Designing a nanobody against (S)-ureidoglycine aminohydrolase cupin domain-containing protein

Target sequence: MNNTTALTSAADADERWEPFVHEGVQVGEVHWLSQEIRDSGPVVSGLWRISAEAGAQLPYAVAGTEMFQVLEGEAVLEQVDGTSIKLVPGVIISLPDGYTATWRTSSDFKKFFVVA

Starting nanobody, numbered sequentially along the chain: QVQLQESGGGLVQAGGSLRLSCAASERIPDYLPMGWFRQGPGKEREFAAAISGSNGNTYYADSVKGRFTISRDNDKNTVYLQMNSLKPDDTAVYYCAASQSSWFIFNLRLEDGFYWGQGTQVTVSS

Predicted complex (target, then binder):
Amino acid sequence: MNNTTALTSAADADERWEPFVHEGVQVGEVHWLSQEIRDSGPVVSGLWRISAEAGAQLPYAVAGTEMFQVLEGEAVLEQVDGTSIKLVPGVIISLPDGYTATWRTSSDFKKFFVVA
Amino acid sequence: QVQLQESGGGLVQAGGSLRLSCAASERIPDYLPMGWFRQGPGKEREFAAAISGSNGNTYYADSVKGRFTISRDNDKNTVYLQMNSLKPDDTAVYYCAASQSSWFIFNLRLEDGFYWGQGTQVTVSS
Repeated sequence: MNNTTALTSAADADERWEPFVHEGVQVGEVHWLSQEIRDSGPVVSGLWRISAEAGAQLPYAVAGTEMFQVLEGEAVLEQVDGTSIKLVPGVIISLPDGYTATWRTSSDFKKFFVVA
Repeated sequence: QVQLQESGGGLVQAGGSLRLSCAASERIPDYLPMGWFRQGPGKEREFAAAISGSNGNTYYADSVKGRFTISRDNDKNTVYLQMNSLKPDDTAVYYCAASQSSWFIFNLRLEDGFYWGQGTQVTVSS
């Protein structure tokens, strides 16, 4: 089926948020914008949010390439080599396939992401 | 562990229709993905259709778009695949799949991502 109509979302409204679950454990909430299958693998996009408490320390792993822009709040990616990446509103970052770090947030956090 | 049971397969002539059902042994929250994969003779298992999210968004492989429709009945813990305008190339074992991760049922490289049913044979004769 061709996609003949542009997809839109009221991304700042609180409708359509659902639990985001990894291996049975809720790790925030997601508002999906697209999920597609291509020969190269899945392409997904959406908004992700997490409270300061739930996001205080998470293992972070990327399968595929992730790009995201921080919309609200602040977080840190603590890398295995001891360096850190500070994430504040407006920051855009690209993370390669296989990237791992520890995710820490001190505030309620929201980002727009694409994974391909 | 959730168990998945497919039904509704069989023999049908080209141009015909079938409806497959997949009943889950326990409730699966509607924000977790469920879907259908298929494996034709001598081929790798491939994605056919999925339904995911509280809003019931649906996703289809290009080879089935416009002919297949996935739907879900949460009260019965059941997912359906309505298959119309069937072609001989649709001949396959159809597998129901479910995931315990929101991330995505289409990522077949995540070995902990899916529970599978036993499959139901669909044969489309010319």

Every structure and binding outcome here is a computed prediction, and none has been measured.

What is the expected binding outcome of L110->R in the nanobody's CDR3? Result: Probably unchanged binding. Neither leucine nor arginine keeps steady contact with the target from this position. The binder's W103 picks up packing on target F20, with no evident benefit. The starting design remains the parent sequence, the best so far and the basis for the next variant.

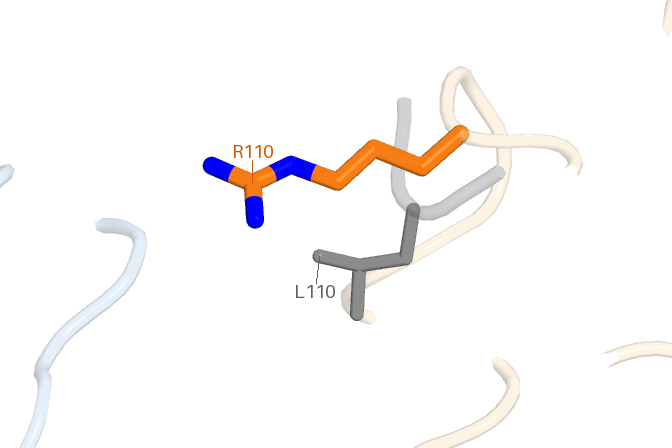
L110->R, with no target residue near enough to draw; close-ups show the old side chain in gray, the new one in orange and target residues in blue. Throughout, dashed lines are the polar contacts of just the one model drawn; some don't hold up in repeat predictions, and the text doesn't count them.

Is the CDR3 variant S101->A predicted to bind more tightly than the parent sequence? Result: No, less tightly. The serine hydroxyl hydrogen-bonds to the backbone of target E23, whereas alanine only grazes target V21, H22 and E23. Losing that polar anchor is the likely cost, and serine stays.

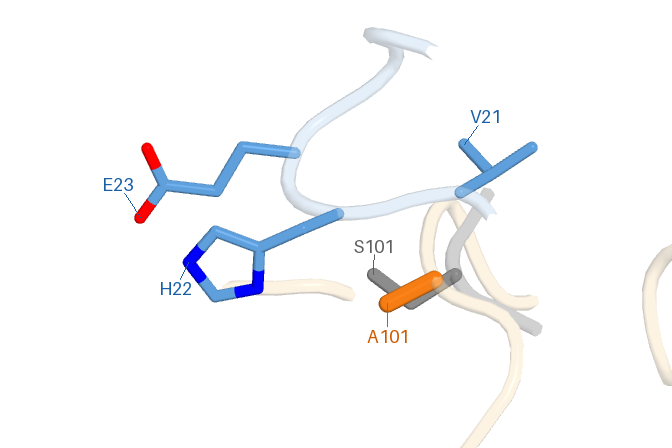
S101->A beside target V21, H22 and E23.

Assume S102->A is introduced in CDR3. Is binding predicted to drop? Result: Yes, it is predicted to drop sharply. Serine packs against target F20 and V21, pairs backbone to backbone with V21, and uses its hydroxyl to bond to the backbone of P19 and V21. With alanine, the binder cannot be placed reliably on the target. Since only the hydroxyl is removed, its bonds appear central to holding the loop, and S102 is retained.

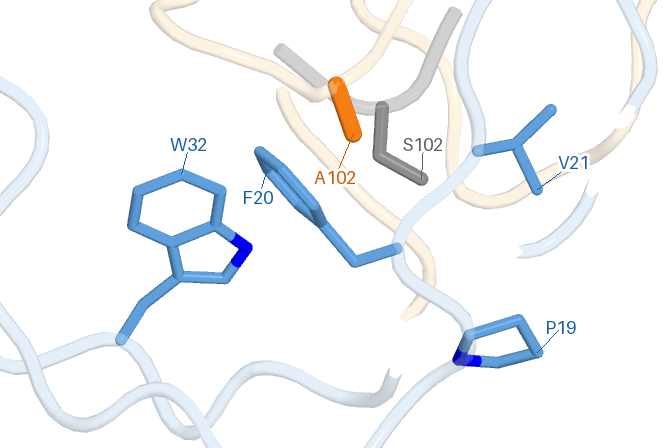
S102->A with target P19, F20, V21 and W32.

Would L32->V in CDR1, Y59->W in CDR2 and S101->H in CDR3 make the binder better? Result: Probably not; it looks worse. The shorter valine loses leucine's packing on target V21. Tryptophan trades tyrosine's hydrogen bond to the target Q35 side chain for one to its backbone, and spreads onto E36 and I37. Histidine keeps the bond to the target E23 backbone, adds one to H22 and packs on both. These added contacts do not yield a better prediction, and no one substitution can be blamed. None is kept.

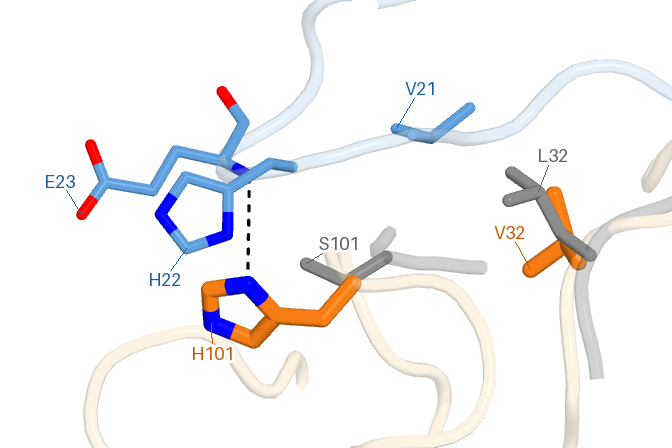
S101->H and L32->V near target V21, H22 and E23.

Is the S102->P variant predicted to be the better binder here? Result: No, predicted much worse, with no dependable bound structure. Proline has neither serine's hydroxyl nor a backbone NH to donate, and its ring restricts the loop. That plausibly disrupts the hydrogen bonding to target P19 and V21. The parent sequence stands.

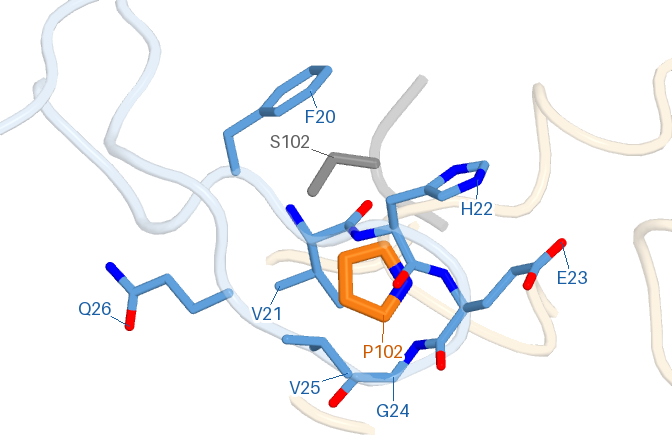
S102->P, laid onto the earlier design's pose, with target F20 through Q26.

What happens to binding with S102->T, F106->V and D112->Y, all in CDR3? Result: It likely goes down. Threonine keeps a hydroxyl and the bonds to target V21, and packs on F20 and W32, but loses the bond to P19 and the packing on V21. Valine, like the phenylalanine it replaces, only brushes target P42. Tyrosine removes a negative charge near target E23 but makes no lasting contact. The cost cannot be assigned to one substitution, and all are dropped.

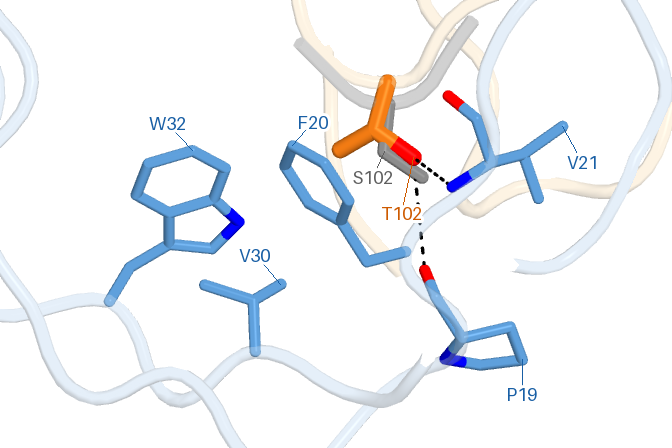
S102->T among target P19, F20, V21, V30 and W32.

What is the expected binding outcome of Q100->E in CDR3? Result: Probably improved binding. Glutamine pairs its backbone with that of target G24. Glutamate keeps this bond, adds backbone pairing with target E23 and packs against it. An acid beside another acid is not an obvious fit, so the gain may come from closer seating of the loop's backbone. This variant becomes the parent sequence.

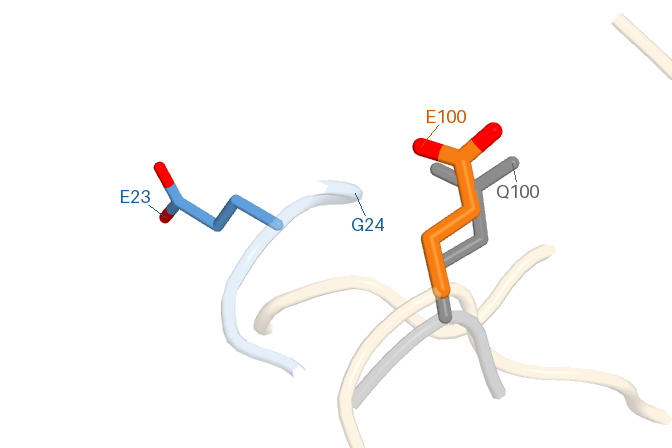
Q100->E next to target E23 and G24.

Is the CDR2 variant N57->K predicted to bind more tightly than the parent sequence? Result: No, about as tightly. Asparagine just skims target M1, and lysine just skims target Q35. Neither makes a firm contact, which fits the lack of change. The substitution is not carried forward.

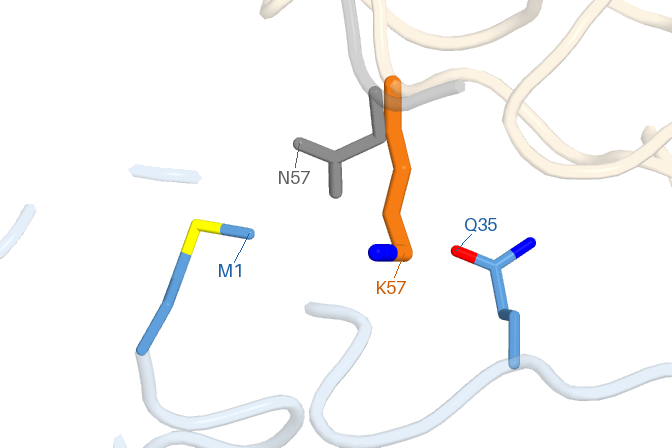
N57->K with target M1 and Q35.

Assume S54->R and N57->K are introduced in CDR2, with S101->E and W103->F in CDR3. Is binding predicted to drop? Result: No, it is predicted to rise. Arginine keeps position 54's backbone bond to target E18, packs on that residue and reaches the backbone of W17. Lysine now packs on target Q35 and bonds to its backbone. Glutamate preserves the bond to the target E23 backbone while bonding to and packing on H22. Where tryptophan rested on target F20, the smaller phenylalanine settles among F20, W32, V44, F113 and V115, a hydrophobic patch suited to a nonpolar ring.

The binder also shifts, bringing its Y59 onto target I37, E100 onto G24 and I105 onto V44. The credit belongs to the combination, which becomes the parent sequence.

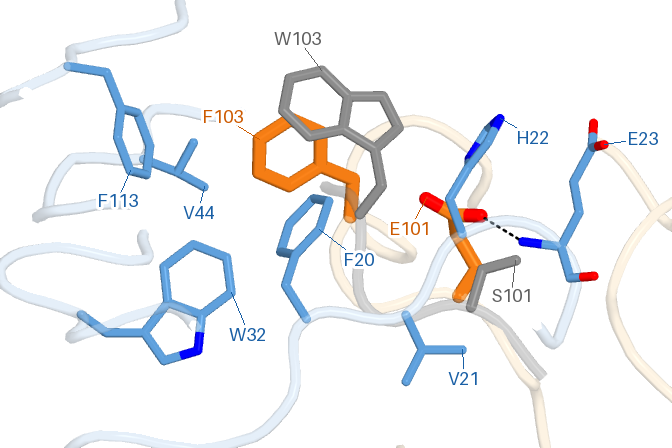
W103->F and S101->E with target F20 through E23, W32, V44 and F113.

Would Y31->H in CDR1, Y59->F in CDR2 and F106->E in CDR3 make the binder better? Result: Probably not; it looks far worse. Histidine keeps tyrosine's packing on target E18 and P19 but misses V21. F59 still packs on target Q35 and I37, without the hydrogen bond to Q35. The parent's F106 now covers target P42, V44, A63 and V115, and glutamate retains only P42. The binder's K57 and E100 also lose contacts. Putting a charge on a hydrophobic surface is a plausible cause, though it is not tested alone. The variant is set aside.

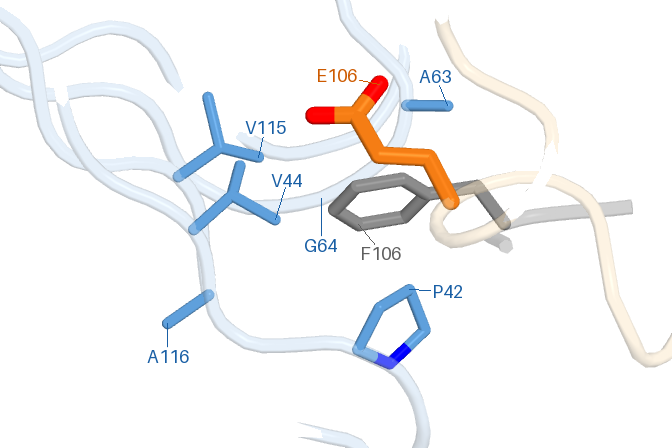
F106->E with target P42, V44, A63, G64, V115 and A116.

Is the variant with Y31->L, K57->Y, Y59->V and F103->G, spanning all three CDRs, predicted to be the better binder? Result: No, predicted much worse. No reliable complex emerges, so the new contacts are unknown. Glycine removes the ring that fills the target's patch around F20 and W32, while the other substitutions replace side chains resting on target E18, P19, V21, Q35 and I37. Disturbing so much at once probably leaves too little to hold the binder. The parent sequence is unchanged.

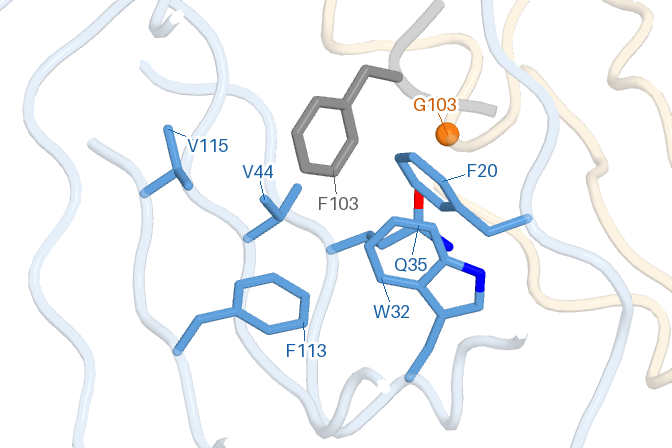
F103->G with target F20, W32, Q35, V44, F113 and V115.

What happens to binding in the CDR3 variant I105->L? Result: It likely stays put. Isoleucine packs on target P42 and V44, while leucine keeps P42 and exchanges V44 for Q35 and I37. This looks like an even trade between similar hydrophobic side chains, and isoleucine stays.

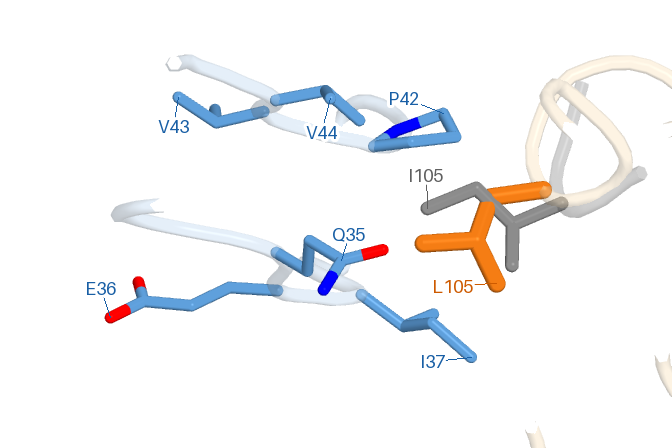
I105->L with target Q35, E36, I37, P42, V43 and V44.

What is the expected binding outcome of L110->R in the current parent sequence? Result: Probably improved binding. Again neither residue touches the target steadily, so the contacts do not explain the gain. A substitution that looked neutral in the starting design helps in this background, and R110 joins the parent sequence.

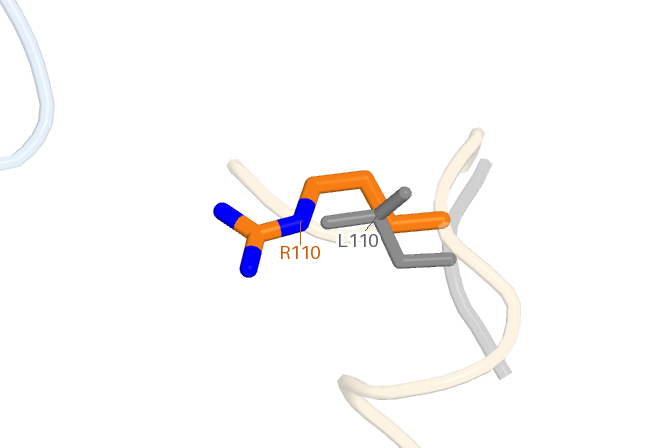
L110->R, with no target residue close enough to be shown.

Is the variant with R54->S and K57->L in CDR2 and E101->L in CDR3 predicted to bind more tightly than the parent sequence? Result: No, far less tightly, and its placement on the target is uncertain. In the parent, R54 engages target W17 and E18, K57 forms a salt bridge with target E36, and E101 bonds to target H22 and the E23 backbone. Serine is much shorter than arginine, and leucine side chains cannot make polar bonds. The combined loss probably explains the result, and nothing is kept.

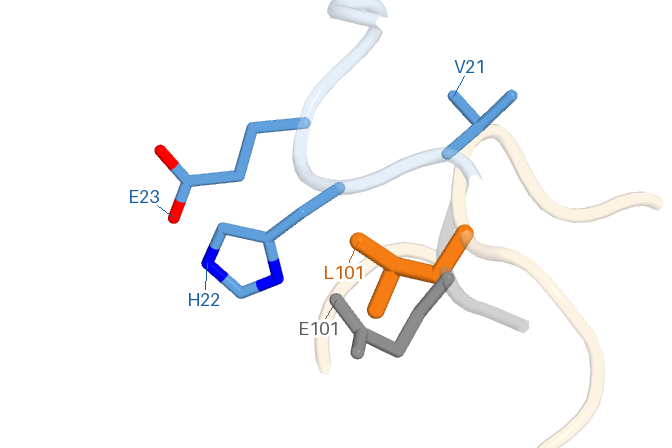
E101->L beside target V21, H22 and E23.

Assume G53->A is introduced in CDR2, with S102->F and I105->V in CDR3. Is binding predicted to drop? Result: Yes, steeply, leaving no trustworthy bound structure. In the parent, G53 lies at the edge of target E18, I105 packs on target P42 and V44, and S102 is bonded to target V21. Phenylalanine puts a bulky ring in place of the hydroxyl. The alanine and proline results make position 102 the leading suspect, although the other substitutions may contribute. All are discarded.

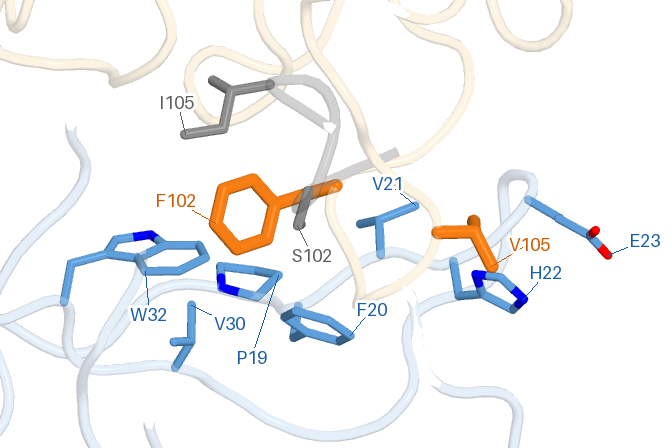
S102->F and I105->V, laid onto the earlier design's pose, with target P19 through E23, V30 and W32.

Would Y31->E in CDR1, with F103->Y and F106->R in CDR3, make the binder better? Result: Probably not; it looks much worse. Glutamate holds only target P19, giving up E18 and V21. Tyrosine keeps most of the packing at 103 but loses target F113. Arginine retains target A63 while losing P42, V44 and V115. The binder's R54 also loses its bond to target W17, and K57 lets go of target Q35 and E36. Charged residues seem poor replacements for the rings at 31 and 106, though their effects cannot be separated. The parent sequence stays.

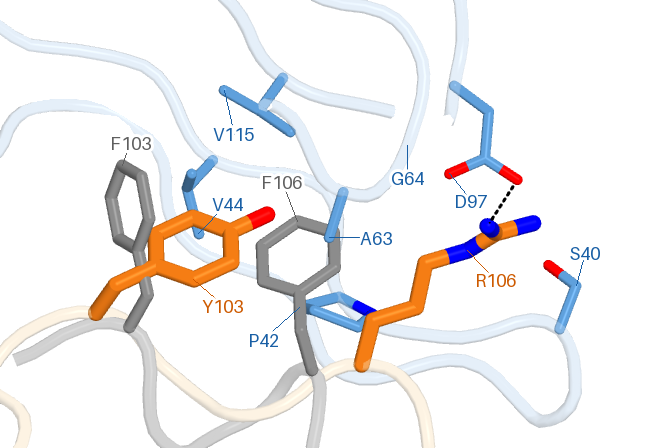
F103->Y and F106->R with target S40, P42, V44, A63, G64, D97 and V115.

Is the variant with R54->S alone predicted to be the better binder? Result: No, predicted worse. Serine can hydrogen-bond to target E18, but loses arginine's packing there and its bond to the W17 backbone. Elsewhere, the binder's framework F47 comes off target I37, and S102 stops packing on target V21. This single substitution shows that arginine contributes in the model, probably through its reach, so R54 is retained.

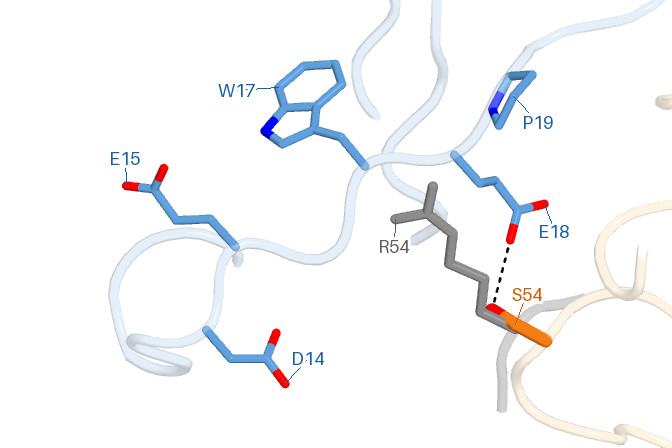
R54->S with target D14, E15, W17, E18 and P19.

What happens to binding with L32->I in CDR1, Y59->F in CDR2 and F103->M in CDR3? Result: It likely goes up. Isoleucine only grazes target V21, where leucine packed. F59 keeps target Q35 and I37 without tyrosine's hydrogen bond. Flexible, nonpolar methionine covers target F20, W32, V44 and V115, but not F113. The binder's E100 shifts its packing from target G24 to E23, K57 loses its salt bridge to target E36, and S102 no longer packs on target V21. These changes are mostly losses and do not account for the gain. All three substitutions are carried forward together.

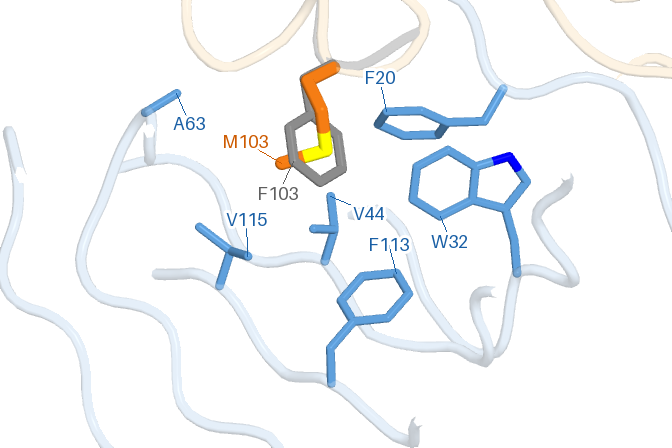
F103->M with target F20, W32, V44, A63, F113 and V115.

This last variant is the best overall, with a confidently modelled interface and far better predicted binding than the start. Relative to the starting nanobody, it carries L32->I, S54->R, N57->K, Y59->F, Q100->E, S101->E, W103->M and L110->R.

Final sequence: QVQLQESGGGLVQAGGSLRLSCAASERIPDYIPMGWFRQGPGKEREFAAAISGRNGKTFYADSVKGRFTISRDNDKNTVYLQMNSLKPDDTAVYYCAASEESMFIFNLRREDGFYWGQGTQVTVSS

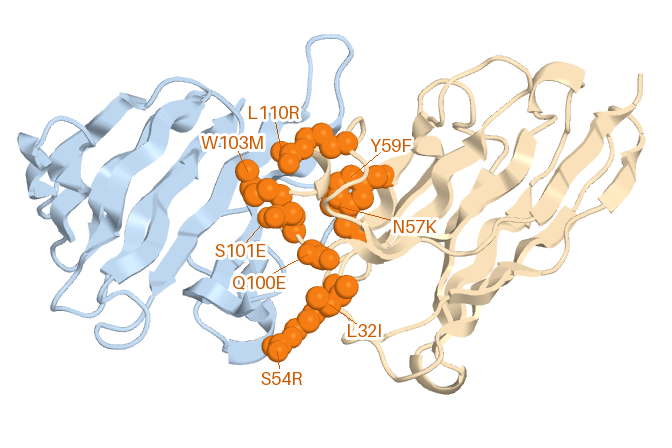
The whole final complex, with the target in pale blue, the binder in pale orange and the side chains that differ from the start as orange spheres.

The predictions favor a binder whose CDR3 hydrogen-bonds along the target stretch from V21 to G24. Binder position 102 is best left as serine, small and bearing a hydroxyl. Glutamate is favored at 100, and 101 appears to need a polar side chain that reaches the target E23 backbone. Beside these bonds, the predictions favor nonpolar packing: methionine or phenylalanine at binder position 103 against target F20, W32, V44 and V115, isoleucine or leucine at 105 near target P42, and phenylalanine at 106 over target P42, V44, A63 and V115.

Around this core, the favored designs keep binder Y31 on target E18, P19 and V21, a long arginine at 54 reaching target W17 and E18, and K57 with an aromatic residue at 59 against target Q35. Binder R110 is also favored, for reasons the contacts do not reveal. The predictions argue against removing the hydroxyl at 102, alanine at 101 and serine in place of R54. Less directly, since the evidence comes from combined substitutions, they also argue against emptying position 103 or putting a charge at 31 or 106.